Designing a minibinder against the flagellar chaperone FliS

A helical protein surface that mixes hydrocarbon with charge poses two chemical problems. A binder must cover the nonpolar patches with side chains of matching shape, and it must compensate any polar group that it takes away from water. FliS, a flagellar secretion chaperone from a Clostridiales bacterium, presents such a surface, with leucines and aromatic rings lying among glutamates and lysines.

The target sequence is: MNAQYQRYQKQSVNALTSGEQLVLLFEQACVNISKSINFIEKNDIFGAHNSIIKTENIFYYLIDNLDLTYPISANLFSLYNFITDRLVQANIKKDAKILYEVQKLTCELRDTWKEAEYLSRNGASK

The starting binder, 64 residues long, is: MEFPEEARFILKSLRYEVIKAFHDDDEEFDKLIKKLSGFSKEDFLKFVEDNFDDDEIERFFKRR

In silico complex, binder last:
């Protein structure tokens, strides 16, 4: 890829709304968890580690940007911390069963924001 | 394998809040988003650059 193409991708990321930013993060977290499960099944320890860490980093970023003065944010803070603790344990144990549990929660988060974004783009509420 | 009941309750409450804010008006939806993601554009771009591969970014925009 050339520098001009990378500049277009940066401009596209900068144009995302806050809702679209959340969808980007959760979609990628779901992908990373799926990759980590596959790497564990192949006994690819480095691949599993890297994919799990990338997932943890997404949730750490979400945690760092919550405004905890709101009750819904405090609840999500607890949920995101639960997810990161499980990811740390999954990585230590290389345990795909834990990753399947985290995947379910992460995909529900993704679906919540994708539904809202879809409705906004299609104008269904108006 | 299931997660604790508390986690499922939090997710249902989130879904309810998102749908309610969306139907109330655009301002309430934007307020909810800001509570959950106070990302600066510059900070978010740097995070994506540091943590996403170009293929991952490209795939996201192709699916929109």
């Amino acid at each position: 890829m050339n520098a001009q193409y990378q500049r277009y991708q940066k401009q596209s990321v900068n144009a995302l709304t806050s809702g679209e930013q959340l969808v980007l993060l959760f979609e990628q977290a779901c992908v990373n968890i799926s990759k980590s499960i596959n790497f564990i099944e192949k006994n690819d320890i480095f691949g599993a580690h890297n994919s799990i860490i990338k997932t943890e980093n997404i949730f750490y970023y979400l945690i760092d940007n919550l405004d905890l003065t709101y009750p819904i944010s405090a609840n999500l803070f607890s949920l995101y911390n639960f997810i990161t603790d499980r990811l740390v344990q999954a990585n230590i144990k290389k345990d795909a069963k834990i990753l399947y549990e985290v995947q379910k929660l992460t995909c529900e988060l993704r679906d919540t924001w994708k539904e809202a974004e879809y409705l906004s783009r299609n104008g269904a509420s108006k | 394998m299931e997660f604790p009941e508390e986690a499922r309750f939090i997710l249902k409450s989130l879904r309810y809040e998102v749908i309610k804010a969306f139907h109330d008006d655009d301002e309430e939806f934007d307020k909810l988003i800001k509570k959950l993601s106070g990302f600066s554009k510059e900070d978010f771009l740097k995070f994506v650059e540091d943590n996403f591969d170009d293929d991952e970014i490209e795939r996201f925009f192709k699916r929109r």

Every structure and effect on binding here is a computed estimate, presumably reasonable but not measured.

The binder has four helices. Helices 1 and 2 lie against a region that includes target Ile72, Leu79, Trp113 and Ala116, while helices 3 and 4 cover target Val13, Leu24, Leu25 and Tyr61. Each variant is made from the best design so far, the incumbent, and compared with it. Target residues are always labelled as such, and all others belong to the binder.

The first variant combines Arg15→Asn in helix 1 with Asp54→Leu in helix 4, and its predicted binding is on par with the incumbent's. Arg15 lies against target Thr112 and forms a salt bridge with target Glu115, whereas the shorter, neutral asparagine only grazes the threonine. Position 54 touches target Met1 with either side chain. The salt bridge seems dispensable in this pairing, and neither substitution is kept.

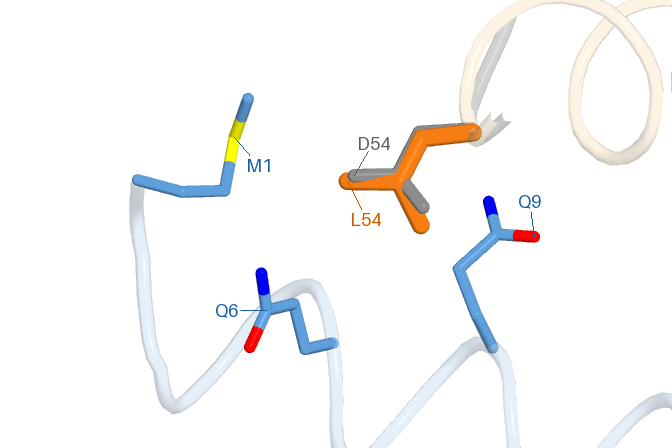
Asp54→Leu beside target Met1, Gln6 and Gln9, with the old side chain gray, the new one orange and target residues blue. These views use one predicted model apiece and draw its polar contacts as dashes; the discussion ignores those that don't recur across predictions.

With Phe3→Val in the opening loop and Phe44→Val in helix 3, the binder is predicted to bind far worse. In the incumbent, Phe3 meets target Phe82, and Phe44 sits among target Val13, Gln21, Leu24, Leu25 and Tyr61. The variant cannot be placed reliably on the target, so its contacts are unknown. Valine is probably too small to replace a ring in that mostly nonpolar pocket, although the two substitutions are not separated here. Both are dropped.

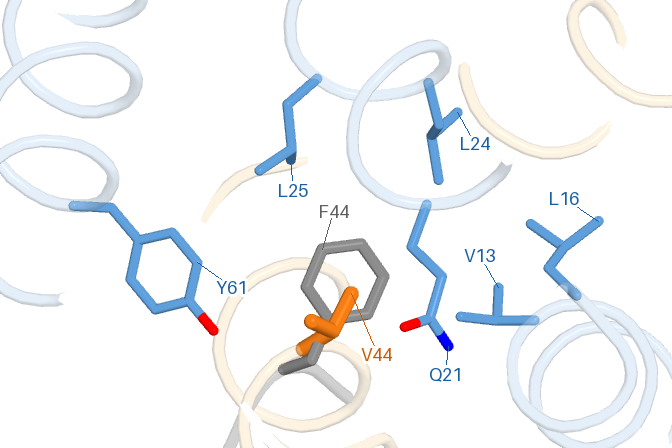
Phe44→Val among target Val13, Leu16, Gln21, Leu24, Leu25 and Tyr61.

Computed affinity following Phe3→Leu alone turns out about the same. Leucine holds no lasting contact in place of the ring's contact with target Phe82, and elsewhere Arg63 loses its salt bridge to target Glu27. The ring at position 3 thus appears unnecessary, which points toward position 44 as the likelier cause of the previous loss. The incumbent stays.

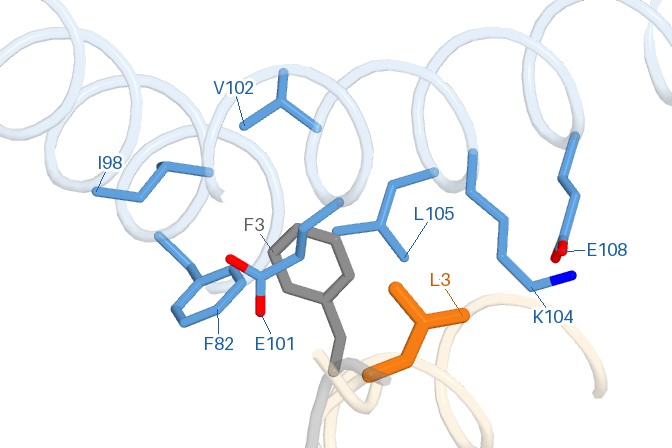
Phe3→Leu with target Phe82, Ile98, Val102 and Leu105.

Should the binder carry Glu17→Ile in helix 1 and Leu36→Phe in helix 2, its affinity is expected to hold steady. Isoleucine rests on target Ile72, as glutamate does. Phe36 keeps the leucine's contacts with target Leu76 and Trp113 and also reaches target Tyr70 and Ile72. Among other changes, Leu14 leaves target Ile72 and Val18 leaves target Trp113, so the added bulk may merely redistribute the packing. The pair is not adopted.

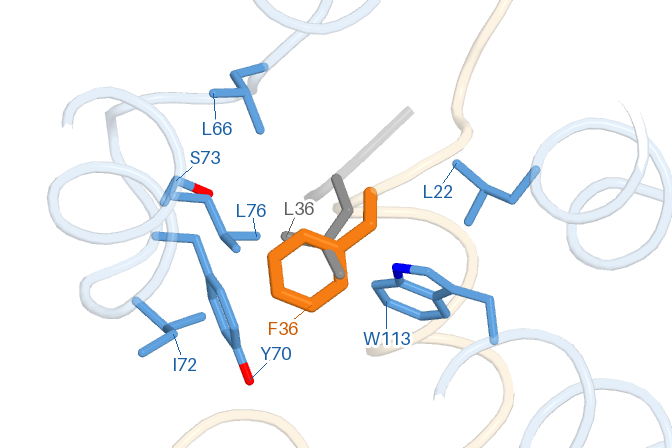
Leu36→Phe near target Tyr70, Ile72, Leu76 and Trp113.

For the variant with Leu45→Phe and Phe47→Glu, both in helix 3, modelled binding is weaker than the incumbent's. Position 45 touches target Lys10 and Val13 either way. Phe47 spans target Leu25, Asn57, Ile58 and Tyr61, but glutamate retains only the tyrosine, and salt bridges to target Lys10 and Lys54 disappear elsewhere. A carboxylate is a poor cover for hydrocarbon, making position 47 the more plausible cause. The variant is set aside.

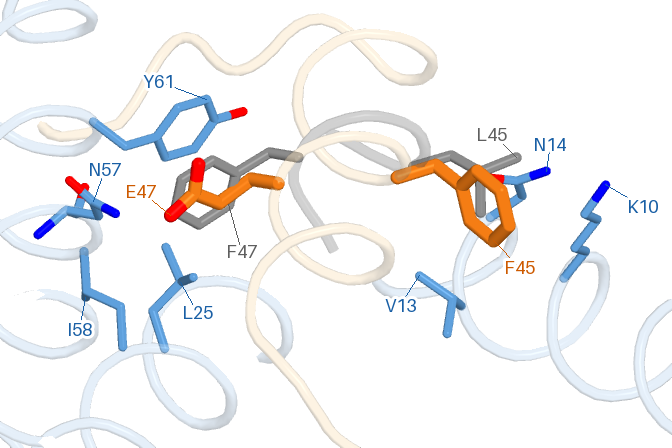
Phe47→Glu and Leu45→Phe with target Lys10, Val13, Leu25, Ile58 and Tyr61.

With Phe22→Thr in helix 1 and Phe44→Ala in place, the binder is predicted to bind worse. Threonine preserves the contact of Phe22 with target Leu119 and adds target Ala116. Alanine, with only a methyl group, brushes target Gln21 and Tyr61 and gives up the rest of the Phe44 pocket. This again suggests that the pocket needs a large side chain, though a second substitution is again present. Both phenylalanines stay.

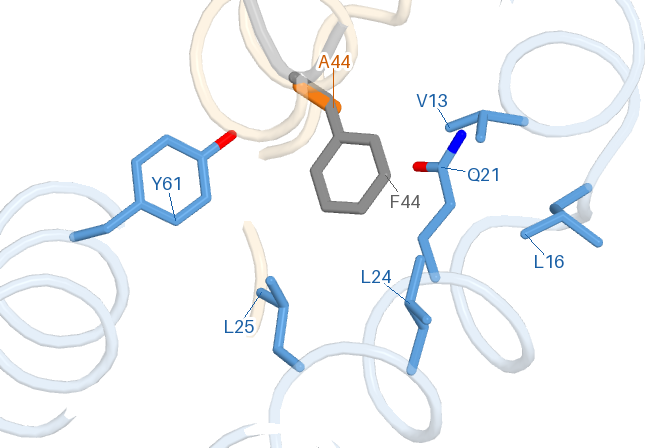
Phe44→Ala among target Val13, Gln21, Leu24, Leu25 and Tyr61.

Predicted affinity following Lys41→Arg in helix 3 and Glu56→Arg in helix 4 comes out lower. Lys41 hydrogen-bonds to the backbone of target Asn14, and arginine adds a bond to that of target Leu16. Glu56 hydrogen-bonds to target Gln28 and pairs with target Lys35 and Lys54. Arg56 loses those bonds and lies against target Gln28 and Val31, with its charge near target Lys35. Repulsion in this arrangement may contribute, but position 41 cannot be excluded. Neither arginine is kept.

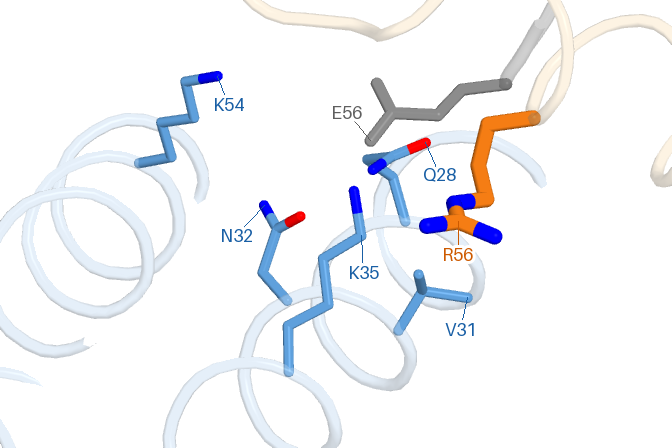
Glu56→Arg near target Gln28, Val31, Lys35 and Lys54.

If the binder carries Asp26→Thr, in the loop after helix 1, its computed affinity stays about level. Aspartate only skims target Lys126, and threonine finds no regular partner. A side chain so peripheral probably has little to gain or lose, and the incumbent stands.

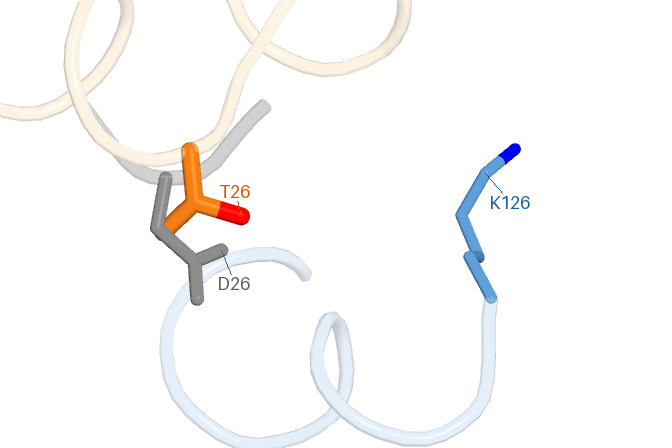
Asp26→Thr with target Lys126.

The variant with Glu56→Asp and, at the binder's C-terminus, Arg64→Ser matches the incumbent in predicted binding. The shorter acid still bonds to target Gln28 and Lys35 but no longer reaches target Lys54. Serine gives up both the arginine's salt bridge to target Glu20 and its proximity to the like charge of target Arg121. Those effects may offset each other, and Asp53 gains a bridge to target Lys35. Nothing is carried forward.

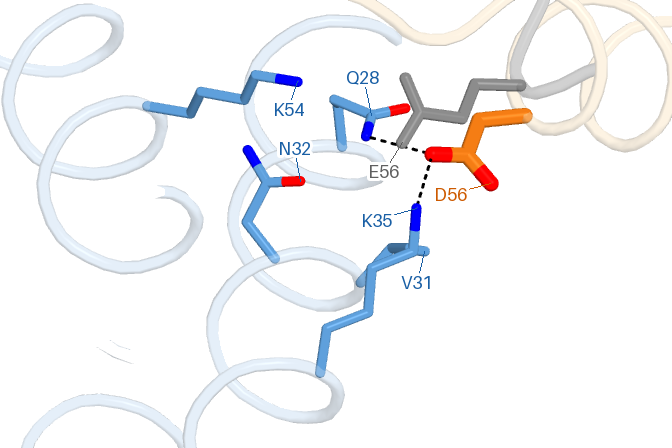
Glu56→Asp near target Gln28, Lys35 and Lys54.

With Leu11→Val in helix 1 and Phe52→Glu in the loop after helix 3, the binder is expected to bind worse. Valine keeps target Leu79, Glu108 and Leu109 but loses target Leu105. Phe52 covers target Leu24, Leu25 and Gln28, whereas glutamate hydrogen-bonds to target Gln9 instead. The binder shifts, and Glu56 loses its bonds to target Gln28 and Lys35. Removing the ring from the leucines is a likely cause, though it is not tested alone. The pair is discarded.

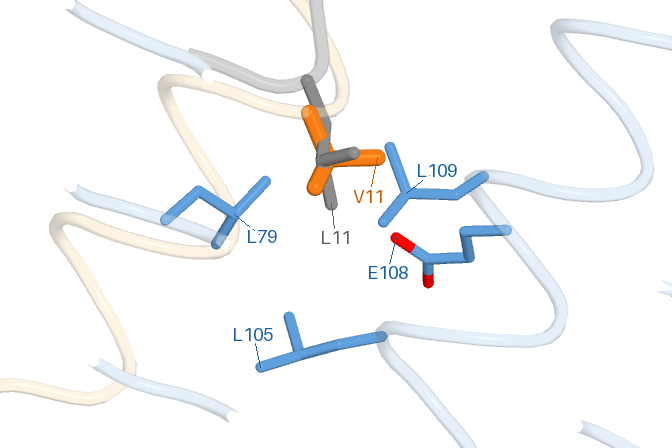
Leu11→Val among target Leu79, Leu105, Glu108 and Leu109.

Modelled affinity after Glu17→Trp is essentially unchanged. Glutamate lies against target Ile72, while the much larger indole hardly meets it. Leu14 also loses that residue, and Ala7 gains target Leu105. Extra nonpolar area presumably helps only where the target can bury it, and Glu17 remains.

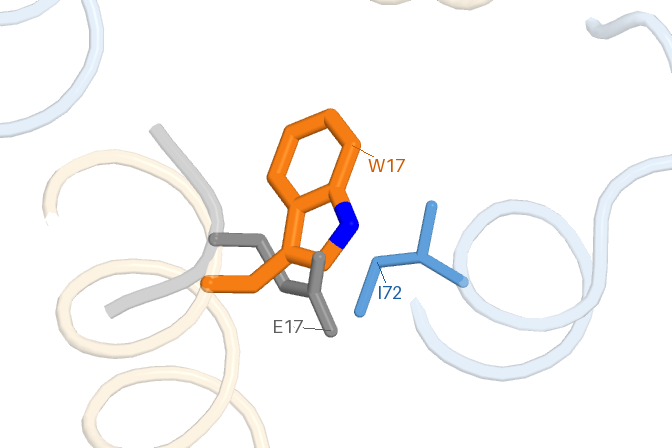
Glu17→Trp beside target Ile72.

Should the binder carry Leu45→Gln, its predicted affinity holds steady. Leucine touches target Lys10 and Val13. Glutamine gives up the valine but stays against the lysine and hydrogen-bonds to its backbone. This looks like an even trade of nonpolar contact for a polar bond, and it is not retained.

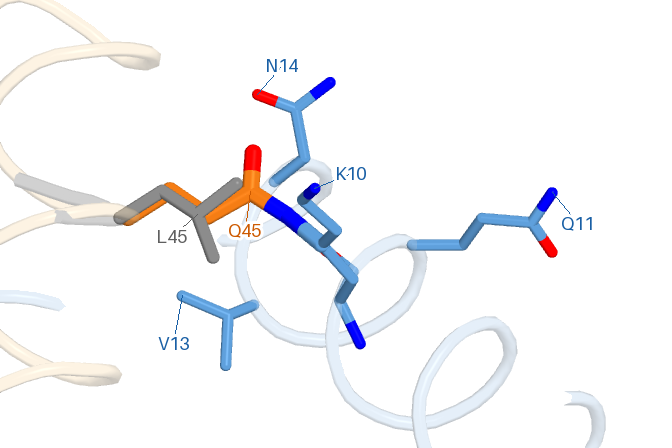
Leu45→Gln near target Lys10, Gln11, Val13 and Asn14.

For the variant joining Leu14→Ile in helix 1 with Glu56→Arg, computed binding is comparable to the incumbent's. Isoleucine keeps target Ile72 and Leu76 and exchanges target Thr112 for target Asn75. This time Arg56 hydrogen-bonds to target Gln28 and forms a salt bridge with target Glu27. Position 56 apparently accepts either charge when it finds a partner, so the earlier loss cannot be blamed on charge reversal as such. The incumbent is unchanged.

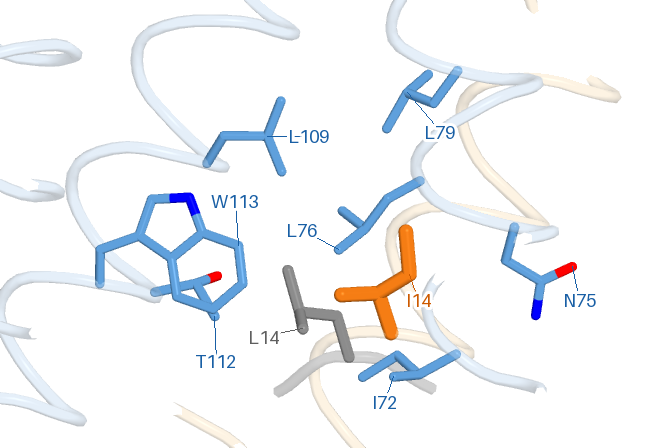
Leu14→Ile among target Ile72, Asn75, Leu76 and Thr112.

With Phe29→Val in helix 2, the binder is predicted to bind far better. Phenylalanine contacts only target Ala116, while the smaller valine fits against target Ala116, Leu119 and Ser120. The neighbours rearrange as well: Ile33 moves from target Trp113 to target Ala116, Val18 leaves target Trp113, Leu14 leaves target Leu76, and Ala7 gains target Leu105. A reasonable inference is that a compact side chain lets the helices settle together where the ring holds them apart. This single substitution earns the credit, and the variant becomes the incumbent.

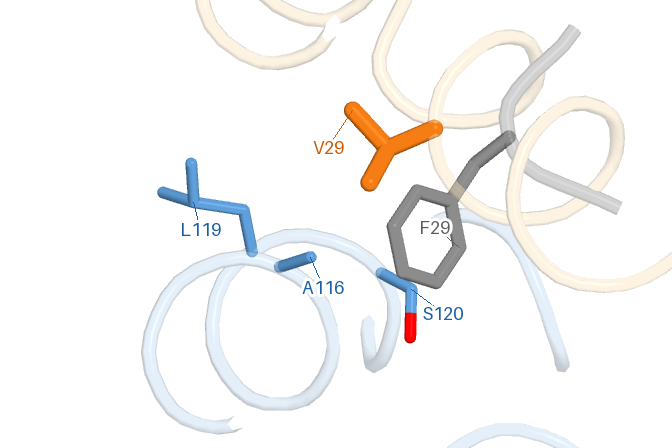
Phe29→Val against target Ala116, Leu119 and Ser120.

Computed affinity following Glu17→Asp and, in helix 3, Asp43→Gln turns out lower. Shortening residue 17 leaves only a glancing contact with target Ile72. Asp43 hydrogen-bonds to target Tyr61, whereas glutamine merely brushes target Tyr61 and Asn65. A carboxylate is a good acceptor for a tyrosine hydroxyl, and position 17 tolerates other changes in the starting design, so the lost bond is the likelier explanation. Both substitutions are dropped.

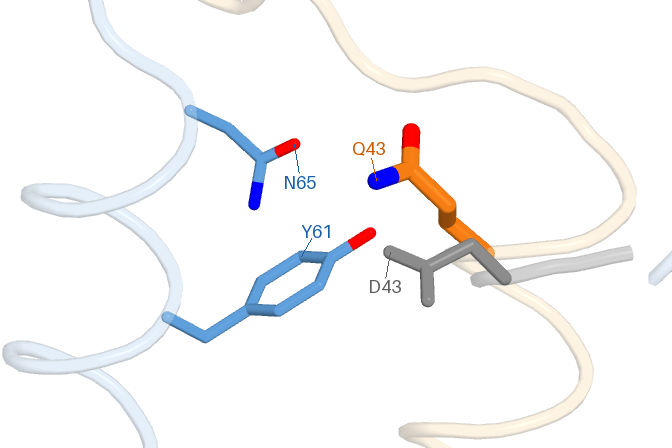
Asp43→Gln beside target Tyr61 and Asn65.

If the binder carries Asp25→Gly and Glu27→Asp, in the loop between helices 1 and 2, its affinity is expected to rise. Position 25 has no persistent target contact before or after, and position 27 loses its contact with target Gly123. The contacts therefore do not explain the gain, although glycine might ease the turn. Both substitutions join Val29 in the new incumbent.

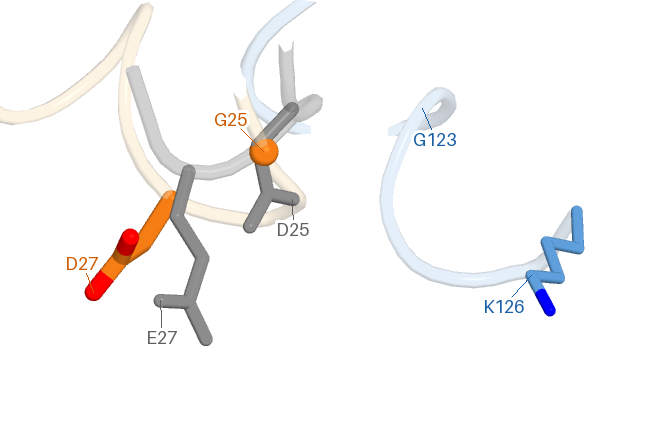
Glu27→Asp and Asp25→Gly with target Gly123 and Lys126.

The variant with Leu14→Pro and, in helix 2, Lys35→Phe has far weaker predicted binding than the incumbent. Leu14 by now rests on target Thr112 and Trp113, and proline scarcely reaches the threonine. Position 35 meets target Tyr70 either way. Proline lacks the backbone NH that a helix needs, so it may distort helix 1. Consistent with this, Ile10, Arg15 and Phe22 all lose contacts, although others form elsewhere. The pair is rejected.

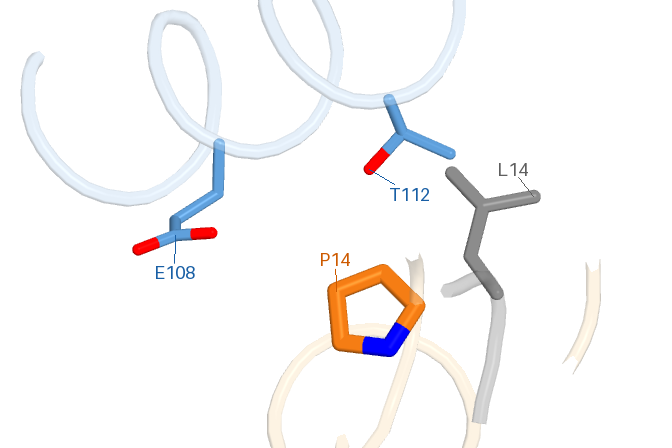
Leu14→Pro near target Glu108 and Thr112, with the old binder superimposed on the new pose.

With Leu11→Ile and, in the loop before helix 3, Ser40→Thr, the binder is modelled to bind better. Isoleucine touches target Leu79, Glu108 and Leu109, just as the incumbent's leucine does, and neither residue at position 40 engages the target steadily. Neighbouring Phe39 gains target Leu62. A subtle adjustment of the loop or of helix packing could be responsible, but neither substitution can be credited alone. Both are carried forward.

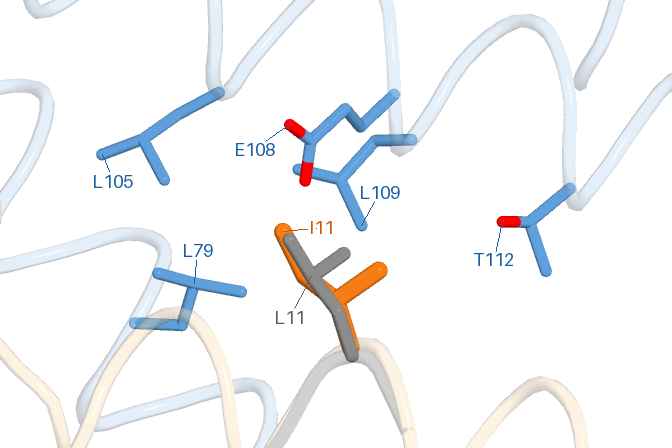
Leu11→Ile among target Leu79, Leu105, Glu108 and Leu109.

Predicted affinity following Phe39→Met, in that same loop, and Lys41→Arg is lower. Methionine keeps the ring's contacts with target Leu22, Leu25, Tyr61 and Asn65 but loses target Gln21 and Leu62. Arginine bonds to the backbone of target Asn14 and Leu16, as lysine now does. A flexible chain may fill this broad site less well than a ring, yet both variants containing Arg41 fare worse, so it may share the blame. The incumbent stays.

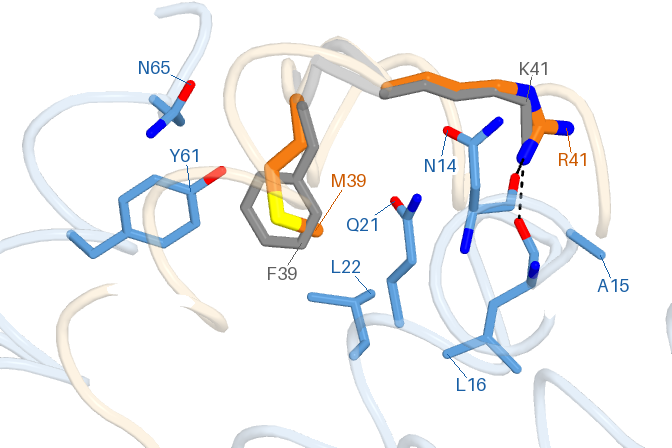
Phe39→Met and Lys41→Arg with target Asn14, Leu16, Gln21, Leu22, Tyr61 and Asn65.

The best design overall carries Leu11→Ile, Asp25→Gly, Glu27→Asp, Phe29→Val and Ser40→Thr. It is predicted to bind far better than the starting design, and its interface is modelled with confidence.

Its sequence is: MEFPEEARFIIKSLRYEVIKAFHDGDDEVDKLIKKLSGFTKEDFLKFVEDNFDDDEIERFFKRR

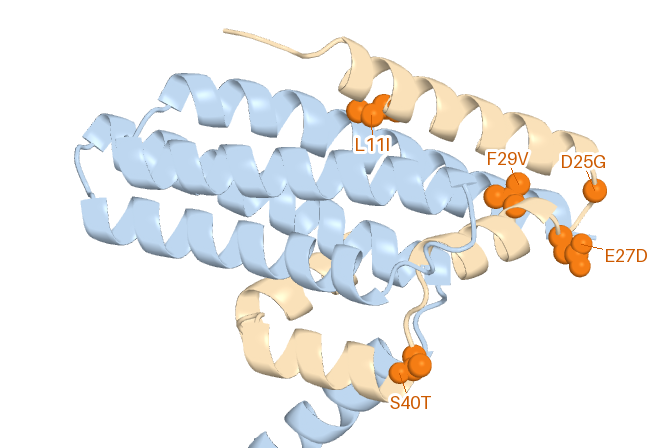
The whole final complex, with the target pale blue, the binder pale orange and side chains that differ from the start as orange spheres.

For this target, the predictions favor an aromatic core of Phe39, Phe44, Phe47 and Phe52 over the surface around target Leu24, Leu25 and Tyr61. Every variant that replaces one of these rings fares worse, though each also carries a second substitution. Beside that core, they favor keeping Asp43 as the partner of target Tyr61, and Lys41 against the target backbone.

Against target Ala116, Leu119 and Ser120, the predictions favor a compact nonpolar side chain, and valine at position 29 is the clearest single gain. Along helix 1 they favor aliphatic residues at positions 11 and 14. Ile11 is supported together with Thr40, and Gly25 together with Asp27, so even loop positions without steady contacts deserve attention.

Positions 3, 17, 26, 45 and 56 each accept some change with little predicted effect, and a salt bridge can often be lost without evident cost. What the predictions argue against is shrinking the core rings or replacing them with acids, placing proline within helix 1, and keeping a bulky ring at position 29.